The nanobody covered a mostly helical surface of a DUF433 domain-containing protein from Cyanophyceae. Tyrosines and leucines made up much of this surface, with a short loop on one side and glutamines on the other.

Target sequence: MTLDNYFEFLAPNDIRIKGHRIGIETILHEYLFKAKTAEEIAQTYKTLTLEQIYATILYYLQNQESVNQYIENWLNWSHEQ

Starting nanobody: EVQLVESGGGQVETGGSLRLSCQASGSISSLDVMAWFRQRPGKEREFVATIIIPSGVTTYGSSVKGRFTISRDNAKSTVYLQMNSLKPEDTAVYYCYALRAARESWGQGTQVTVSS

The two are predicted to dock like this:
């Protein structure tokens, strides 16, 4: 499995699931902060496959420090709005 | 949250093999992912291998692909790391990891030392 093929890297702070306008921060917020299972996320985001959701989780695991910073920056921006 | 206990570490010569085991305190069948990470001397902890529990799909770090194999035995609540063609640069503490949604668990680590 080649994880980079699941995403579009538009900018350092803007990584989206390929073919969708949904960013990895949206999926990881559901998974890490709202404690939703991959199956529950697939029910909420019906245009995404379970494979795409797991690819996002694996990307997080393989790049934890950078993705944690990515999510923190996203949360700070959201809070200030 | 599950408790994870690694075993099977030790000292081995270059080119040798070791099999690490990670036993979970409960069933692994409900987990999303189990994985192995390692921390080499003076380095940050790095990804080694993952297995998606529902599907059995595996991924590997580039430095270990083709040499290491992650597998599982749901009946024994155990995940394995078969390490072949070991090199001195594989010397590290190896950690087992489990993930379900927001809940993650880490093992205590097991030392692998590969001598030249």
């Amino acid at each position: 499995m080649t994880l980079d093929n699941y995403f579009e890297f538009l900018a350092p702070n803007d990584i989206r699931i390929k073919g969708h306008r949904i960013g990895i921060e949206t999926i990881l917020h559901e998974y890490l902060f709202k404690a939703k299972t991959a199956e529950e996320i697939a029910q909420t985001y019906k245009t995404l496959t379970l494979e795409q959701i797991y690819a996002t989780i694996l990307y997080y695991l393989q790049n934890q420090e950078s993705v944690n910073q990515y999510i923190e920056n996203w949360l700070n921006w959201s809070h200030e709005q | 949250e599950v408790q994870l206990v690694e075993s099977g570490g030790g000292q081995v010569e270059t080119g040798g093999s070791l099999r690490l085991s990670c036993q979970a305190s409960g069933s692994i069948s409900s987990l999303d992912v189990m994985a192995w990470f390692r921390q080499r001397p003076g380095k940050e902890r790095e990804f080694v291998a993952t297995i998606i529990i529902p599907s059995g799909v595996t991924t590997y770090g580039s430095s270990v692909k083709g040499r290491f194999t992650i597998s599982r035995d749901n009946a024994k609540s155990t995940v394995y790391l078969q390490m072949n063609s070991l090199k001195p640069e594989d010397t590290a503490v190896y950690y087992c990891y489990a993930l379900r949604a927001a809940r993650e668990s880490w093992g205590q680590g097991t030392q692998v030392t590969v001598s030249s």

Numbering runs sequentially along each chain, without an antibody scheme. All structures and binding changes described here were computed, and none was observed in an experiment.

At the start, the binder's CDR1 and CDR2 lay against target Tyr31, Tyr54, Leu58 and Leu61. CDR3 reached from target Leu61 past Tyr31 to the loop holding Ala35 and Thr37, while binder Phe47 and Thr59 met target Gln62. Each round made substitutions in the best design so far, called the reference.

In round 1, the R100Y substitution compromised predicted affinity for the target. The binder's Arg100, in CDR3, had rested against target Thr37, and tyrosine did the same. The exchange removed a positive charge without finding a new partner, but the contacts did not explain the decline. Arginine was kept.

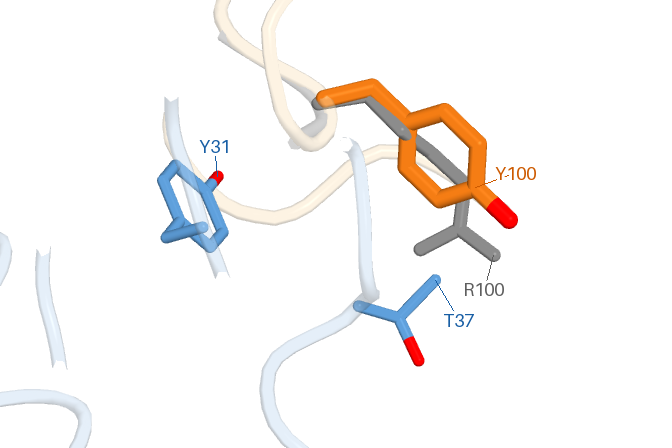
R100Y near target Tyr31 and Thr37, with the old side chain in gray, the new one in orange and target residues in blue. The close-ups each come from a single predicted structure, whose polar contacts are dashed; some don't hold up in repeat predictions, and the text doesn't count them.

Round 2 put Y97W on the binder, and predicted binding fell far below the reference. Tyr97, at the base of CDR3, had lain against target Leu61, whereas the tryptophan variant had no reliable placement on the target. The larger double ring may not have fitted beside that helix. Tyrosine stayed.

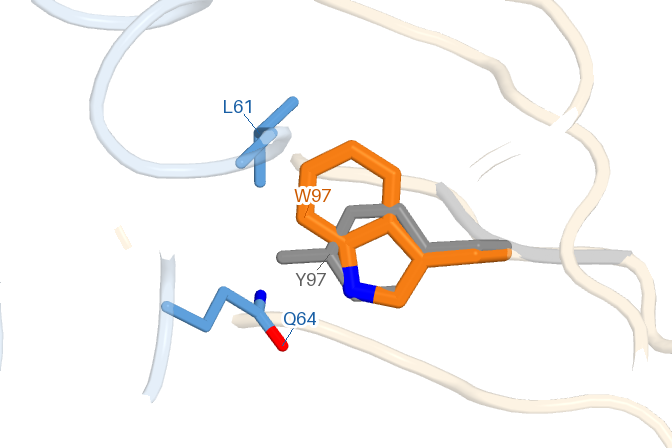
Y97W beside target Leu61 and Gln64.

With A101P, made in round 3, binding would probably be improved. The binder's Ala101 in CDR3 had touched target Ala35 and formed a backbone hydrogen bond to Tyr31. Proline lost that bond but lay against target Tyr31, Ala35, Lys36 and Thr37. Its ring plausibly both filled the space beside the target loop and stiffened CDR3.

Elsewhere, binder Phe37 gained contact with target Gln64, and binder Asp32 no longer sat near the like charge of target Glu39. Binder Pro54 and Thr59 loosened their contacts with target Tyr54 and Met1, respectively. This design became the reference.

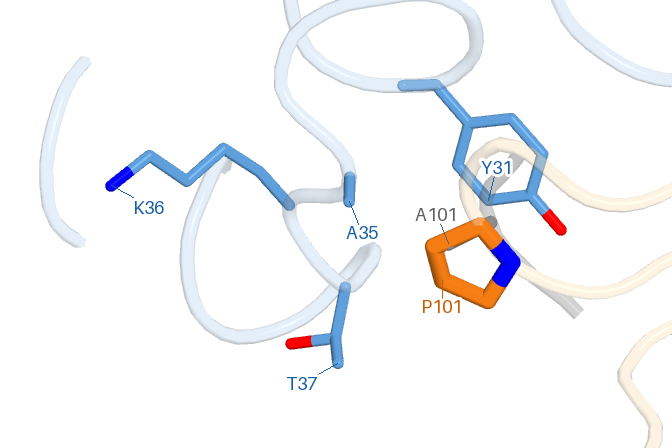
A101P with target Tyr31, Ala35, Lys36 and Thr37.

In round 4, Y97L + P101V + A102V severely compromised predicted affinity. These CDR3 positions had covered target Leu61, Tyr31 and the loop, and binder Ala102 had shared a backbone-to-backbone hydrogen bond with Tyr31. No dependable complex emerged. Losing two rings or crowding the backbone bond with a branched valine could each have contributed, and all three substitutions were dropped.

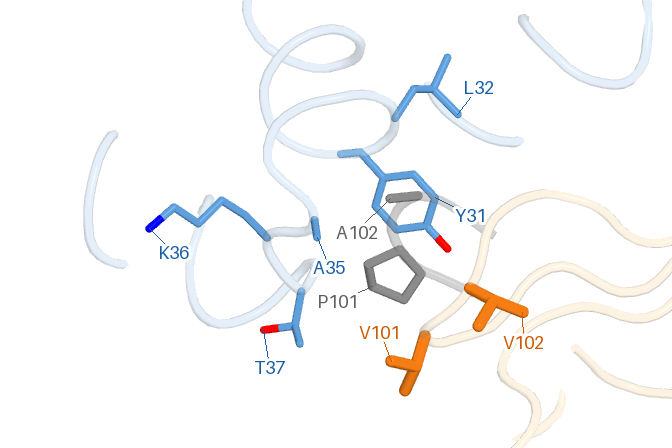
P101V + A102V among target Tyr31, Leu32 and the Ala35 to Thr37 loop.

Round 5 brought P101R + E104N, with predicted binding sharply down against the reference. The binder's Glu104 in CDR3 had only grazed target Tyr60 and Gln64, so suspicion fell more on position 101, where a long, positive arginine replaced a compact ring next to target Lys36. The variant's position was too uncertain to confirm this, and the reference stood.

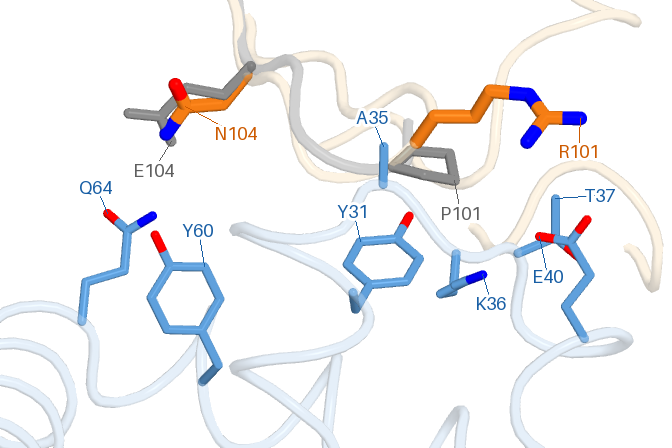
P101R + E104N with target Tyr31, Lys36, Tyr60 and Gln64.

With V33I + R100W in round 6, binding would be expected to improve. The binder's Val33 in CDR1 had touched target Leu58 and Leu61, and the slightly larger isoleucine touched Ile57 and Leu61. Position 100 only brushed target Tyr31, whether as arginine or tryptophan, while binder Asp32 lost its hydrogen bond and packing with target Tyr54. A better fit among the aliphatic side chains was a plausible source of the gain, though neither substitution was tested alone. Both were carried forward.

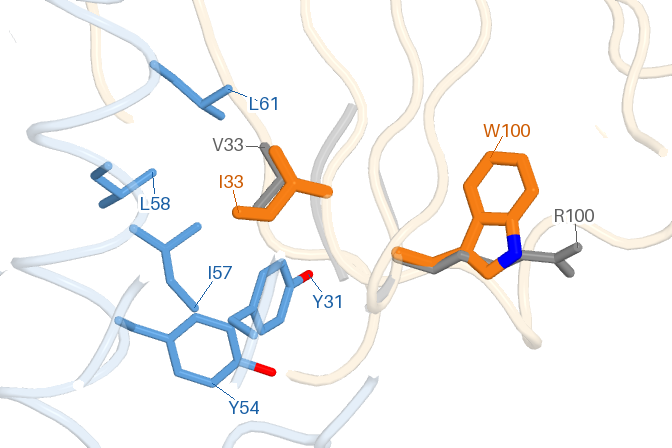
V33I + R100W with target Tyr31, Ile57, Leu58 and Leu61.

In round 7, D32Y + L99Y greatly weakened modelled affinity. The binder's Asp32 in CDR1 had hydrogen-bonded to target Tyr31, and its Leu99 in CDR3 had contacted both Tyr31 and Leu61. With the two tyrosines, the binder found no settled orientation. Two bulky rings around the same target residue may have been too much, and the carboxylate was gone as well. Neither was kept.

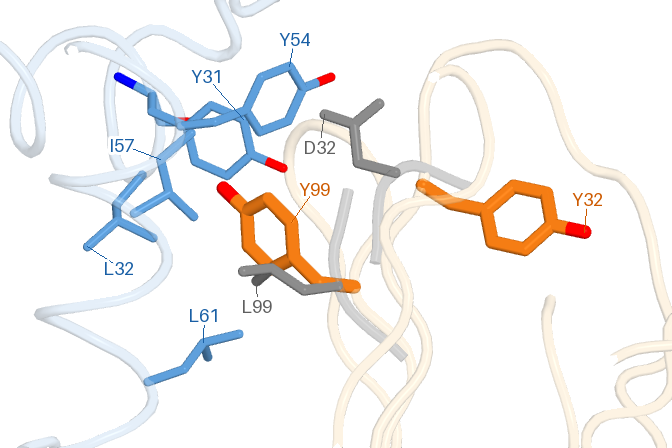
D32Y + L99Y near target Tyr31, Tyr54 and Leu61.

Round 8 placed W100R + P101G + E104N on the binder, and computed binding was far lower than the reference, with no trustworthy complex. Arginine at 100 had been tolerated in earlier designs, and Glu104 had no lasting partner on the target. That pointed, without proof, to glycine at 101, which removed the ring lying against the target loop and would have made CDR3 more flexible. The reference was unchanged.

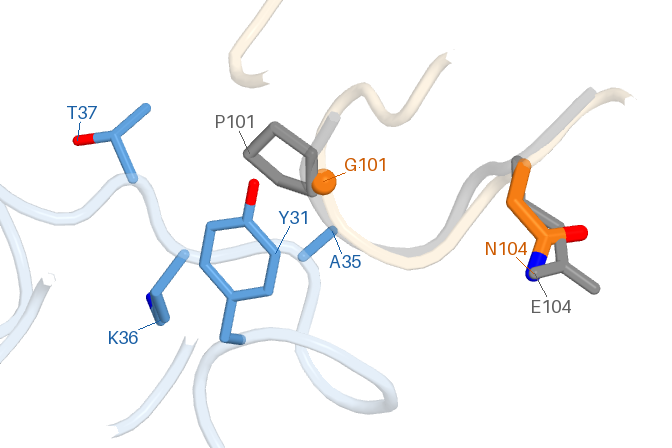
P101G + E104N with target Tyr31, Ala35, Lys36 and Thr37.

Given P54F + L99I + A102G, as in round 9, binding would probably be stronger. In CDR3, Ile99 kept the leucine's contacts with target Tyr31 and Leu61 and added Tyr60. Gly102 gave up the alanine's contact with target Ala35 but preserved the backbone hydrogen bond to Tyr31. In CDR2, Pro54 had scarcely reached target Tyr54, and phenylalanine made no consistent contact.

Binder Ile33 also picked up target Leu58. The pattern suggested closer seating on the hydrophobic helix, although the credit could not be divided among the substitutions. All three entered the reference.

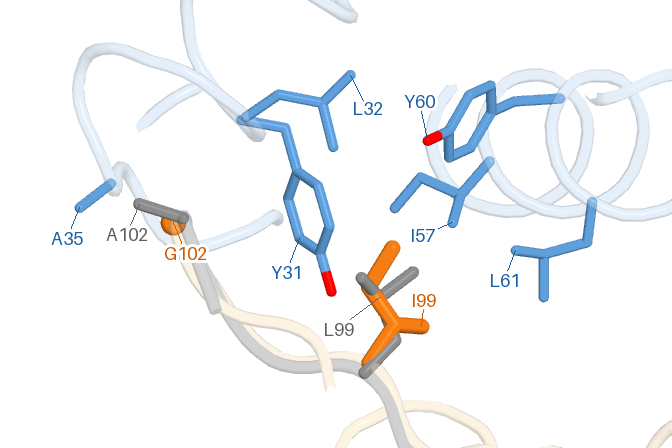
L99I + A102G with target Tyr31, Ala35, Tyr60 and Leu61.

In round 10, I52G + Y97W + P101K heavily compromised predicted affinity and left the binding mode unresolved. The binder's Ile52 in CDR2 had leaned on target Tyr54, and Tyr97 by then hydrogen-bonded to target Gln64 as well as covering Leu61. Y97W had already been damaging alone. Removing the side chain at 52 and putting lysine next to target Lys36 may have added to the harm. The set was discarded.

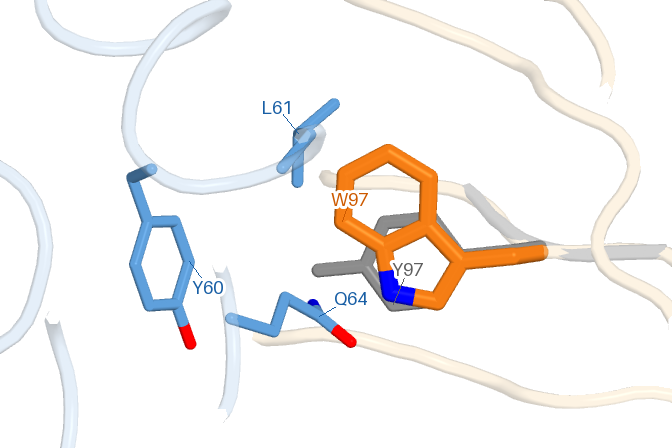
Y97W beside target Tyr60, Leu61 and Gln64.

Round 11 tried I52N + G102L, and predicted binding dropped steeply against the reference. Asparagine offered a polar group where binder Ile52 had given target Tyr54 a nonpolar partner. Leucine added bulk where the binder's backbone came close enough to bond with target Tyr31. Either could have upset the interface, but no convincing arrangement was available to tell them apart. Both were set aside.

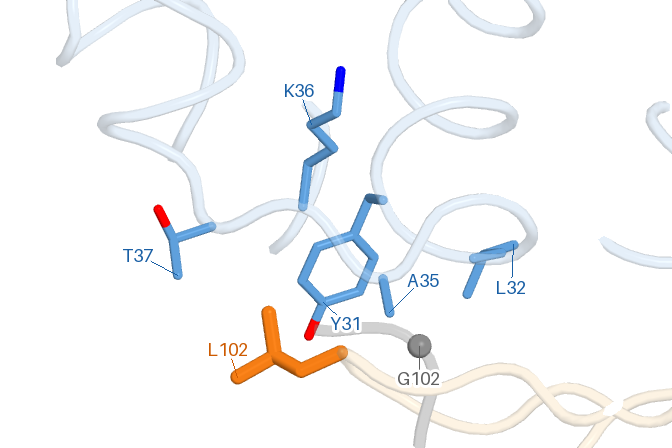
G102L among target Tyr31, Leu32 and the Ala35 to Thr37 loop.

With D32V + Y97K in round 12, binding would probably be badly compromised. Binder Asp32 had been bonded to target Tyr31 and was again touching Tyr54, but a valine side chain cannot form hydrogen bonds. Lysine at 97 replaced the ring over target Leu61 with a flexible, charged chain. The complex was poorly defined, so these remained possible explanations, and the reference was retained.

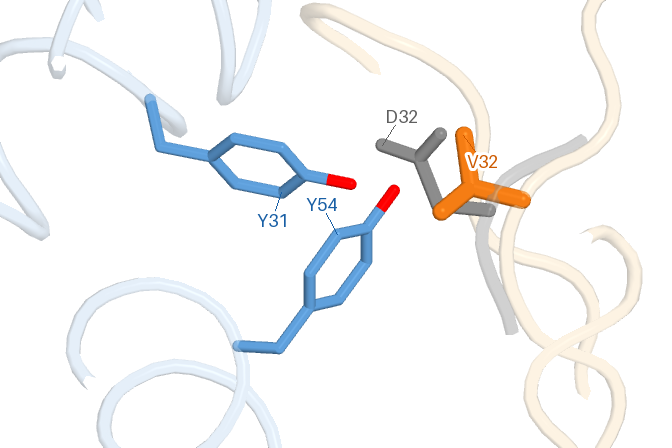
D32V near target Tyr31 and Tyr54.

In round 13, the I33E substitution cut predicted affinity drastically. Binder Ile33 had nestled against target Ile57, Leu58 and Leu61, and the glutamate variant could not be placed with confidence. The likely reason was the cost of burying a carboxylate among side chains that could neither neutralize it nor hydrogen-bond to it. Isoleucine stayed.

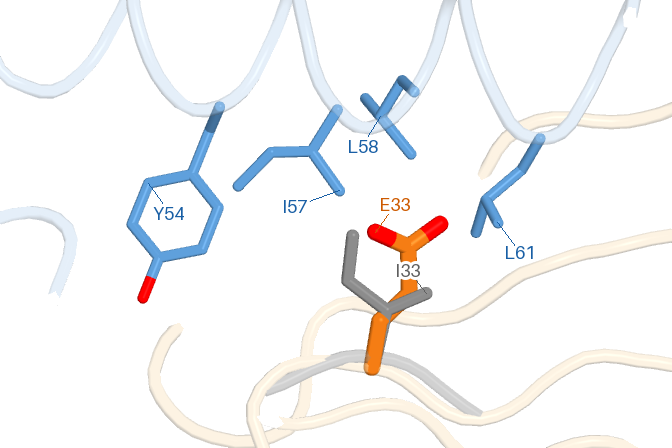
I33E with target Tyr54, Ile57, Leu58 and Leu61.

Round 14 put Y97V + P101I on the binder, with modelled binding far below the reference and no clear docking geometry. Valine lacked the reach and the hydroxyl with which Tyr97 had engaged target Leu61 and Gln64. Isoleucine at 101 was still nonpolar but did not constrain the backbone as proline had. Hydrophobic character alone apparently did not suffice at one or both positions, and neither substitution was adopted.

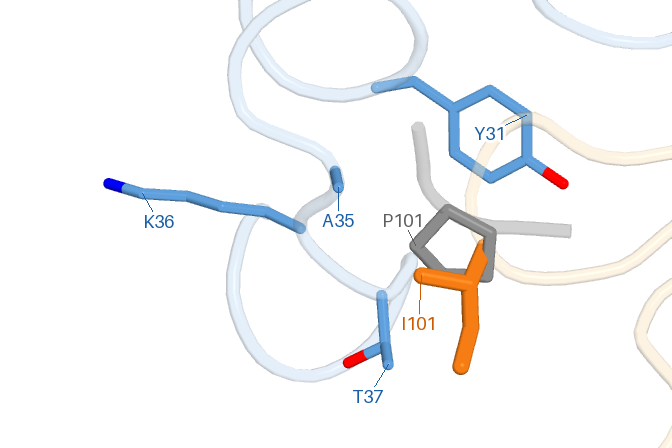
P101I with target Tyr31, Ala35, Lys36 and Thr37.

With D32S + P101A in round 15, binding would be expected to weaken greatly, and the binder's placement became unreliable. Alanine at 101 had supported a complex in the starting design, so the shorter, neutral serine may have failed to replace Asp32's hydrogen bond to target Tyr31. Alternatively, the remodelled CDR3 may have come to depend on proline's fit against the target loop. The reference held.

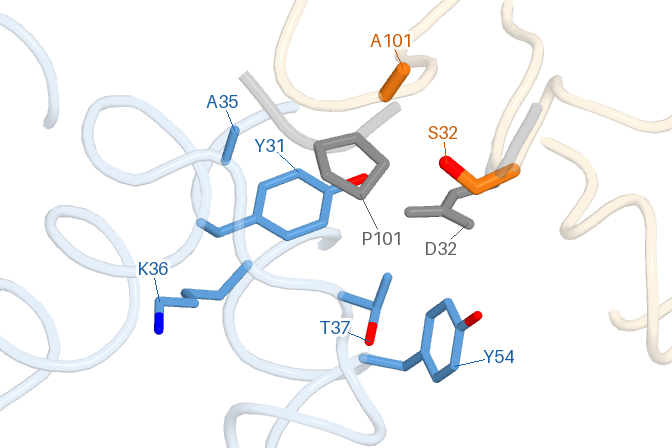
D32S + P101A with target Tyr31, Tyr54 and the Ala35 to Thr37 loop.

In round 16, the T50W substitution severely compromised predicted affinity. The binder's small Thr50 in CDR2 had sat against target Leu58, and tryptophan yielded no credible complex. There was probably too little room for an indole between the binder and that helix. Threonine was kept.

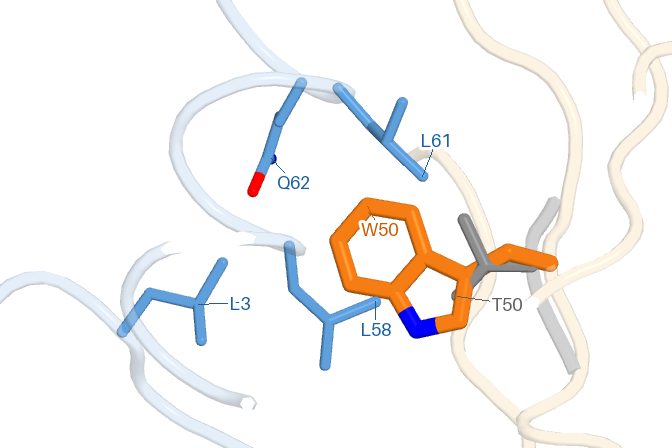
T50W with target Leu3, Leu58, Leu61 and Gln62.

The best design overall came from round 9 and carried V33I + P54F + L99I + R100W + A101P + A102G. It was predicted to bind far better than the start, with a confidently modelled interface.

Final nanobody: EVQLVESGGGQVETGGSLRLSCQASGSISSLDIMAWFRQRPGKEREFVATIIIFSGVTTYGSSVKGRFTISRDNAKSTVYLQMNSLKPEDTAVYYCYAIWPGRESWGQGTQVTVSS

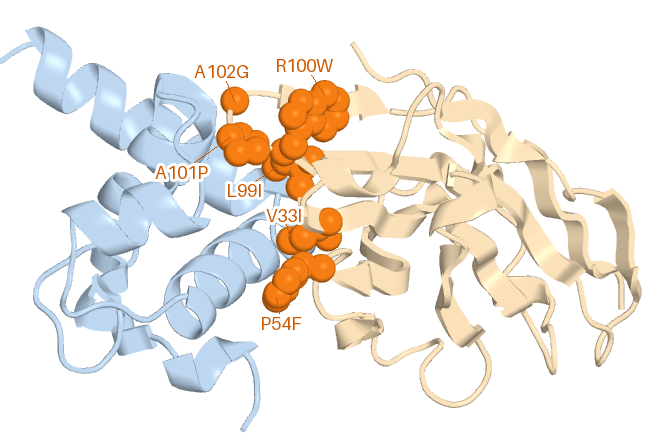
The final complex, with the target in pale blue, the binder in pale orange and side chains that differ from the start as orange spheres.

The predictions favored compact nonpolar side chains against target Ile57, Leu58, Tyr60 and Leu61, supplied by isoleucines at binder positions 33 and 99, with the small Thr50 beside them. Around target Tyr31 and the neighboring loop, they favored proline at 101, the only substitution shown to help on its own. They also favored a small residue at 102, whose backbone bonded to Tyr31, and Asp32 as a hydrogen-bond partner, though neither was varied alone.

Binder Tyr97 suited target Leu61 and Gln64 by combining a ring with a hydroxyl, and every variant lacking it fared much worse. Binder Ile52 covered target Tyr54, while Phe37, Phe47 and Thr59 completed the edge along target Leu61, Gln62 and Gln64. Binder Phe54 and Trp100 had no demonstrated role at the interface, and the like-charge pairing of binder Glu44 with target Glu65 went untested.

The clearest things to avoid, by these predictions, were a negative charge at 33 and tryptophan at 50 or 97. Combined substitutions also argued, less directly, against giving up Pro101, Asp32 or Ile52, or adding bulk at 99 or 102.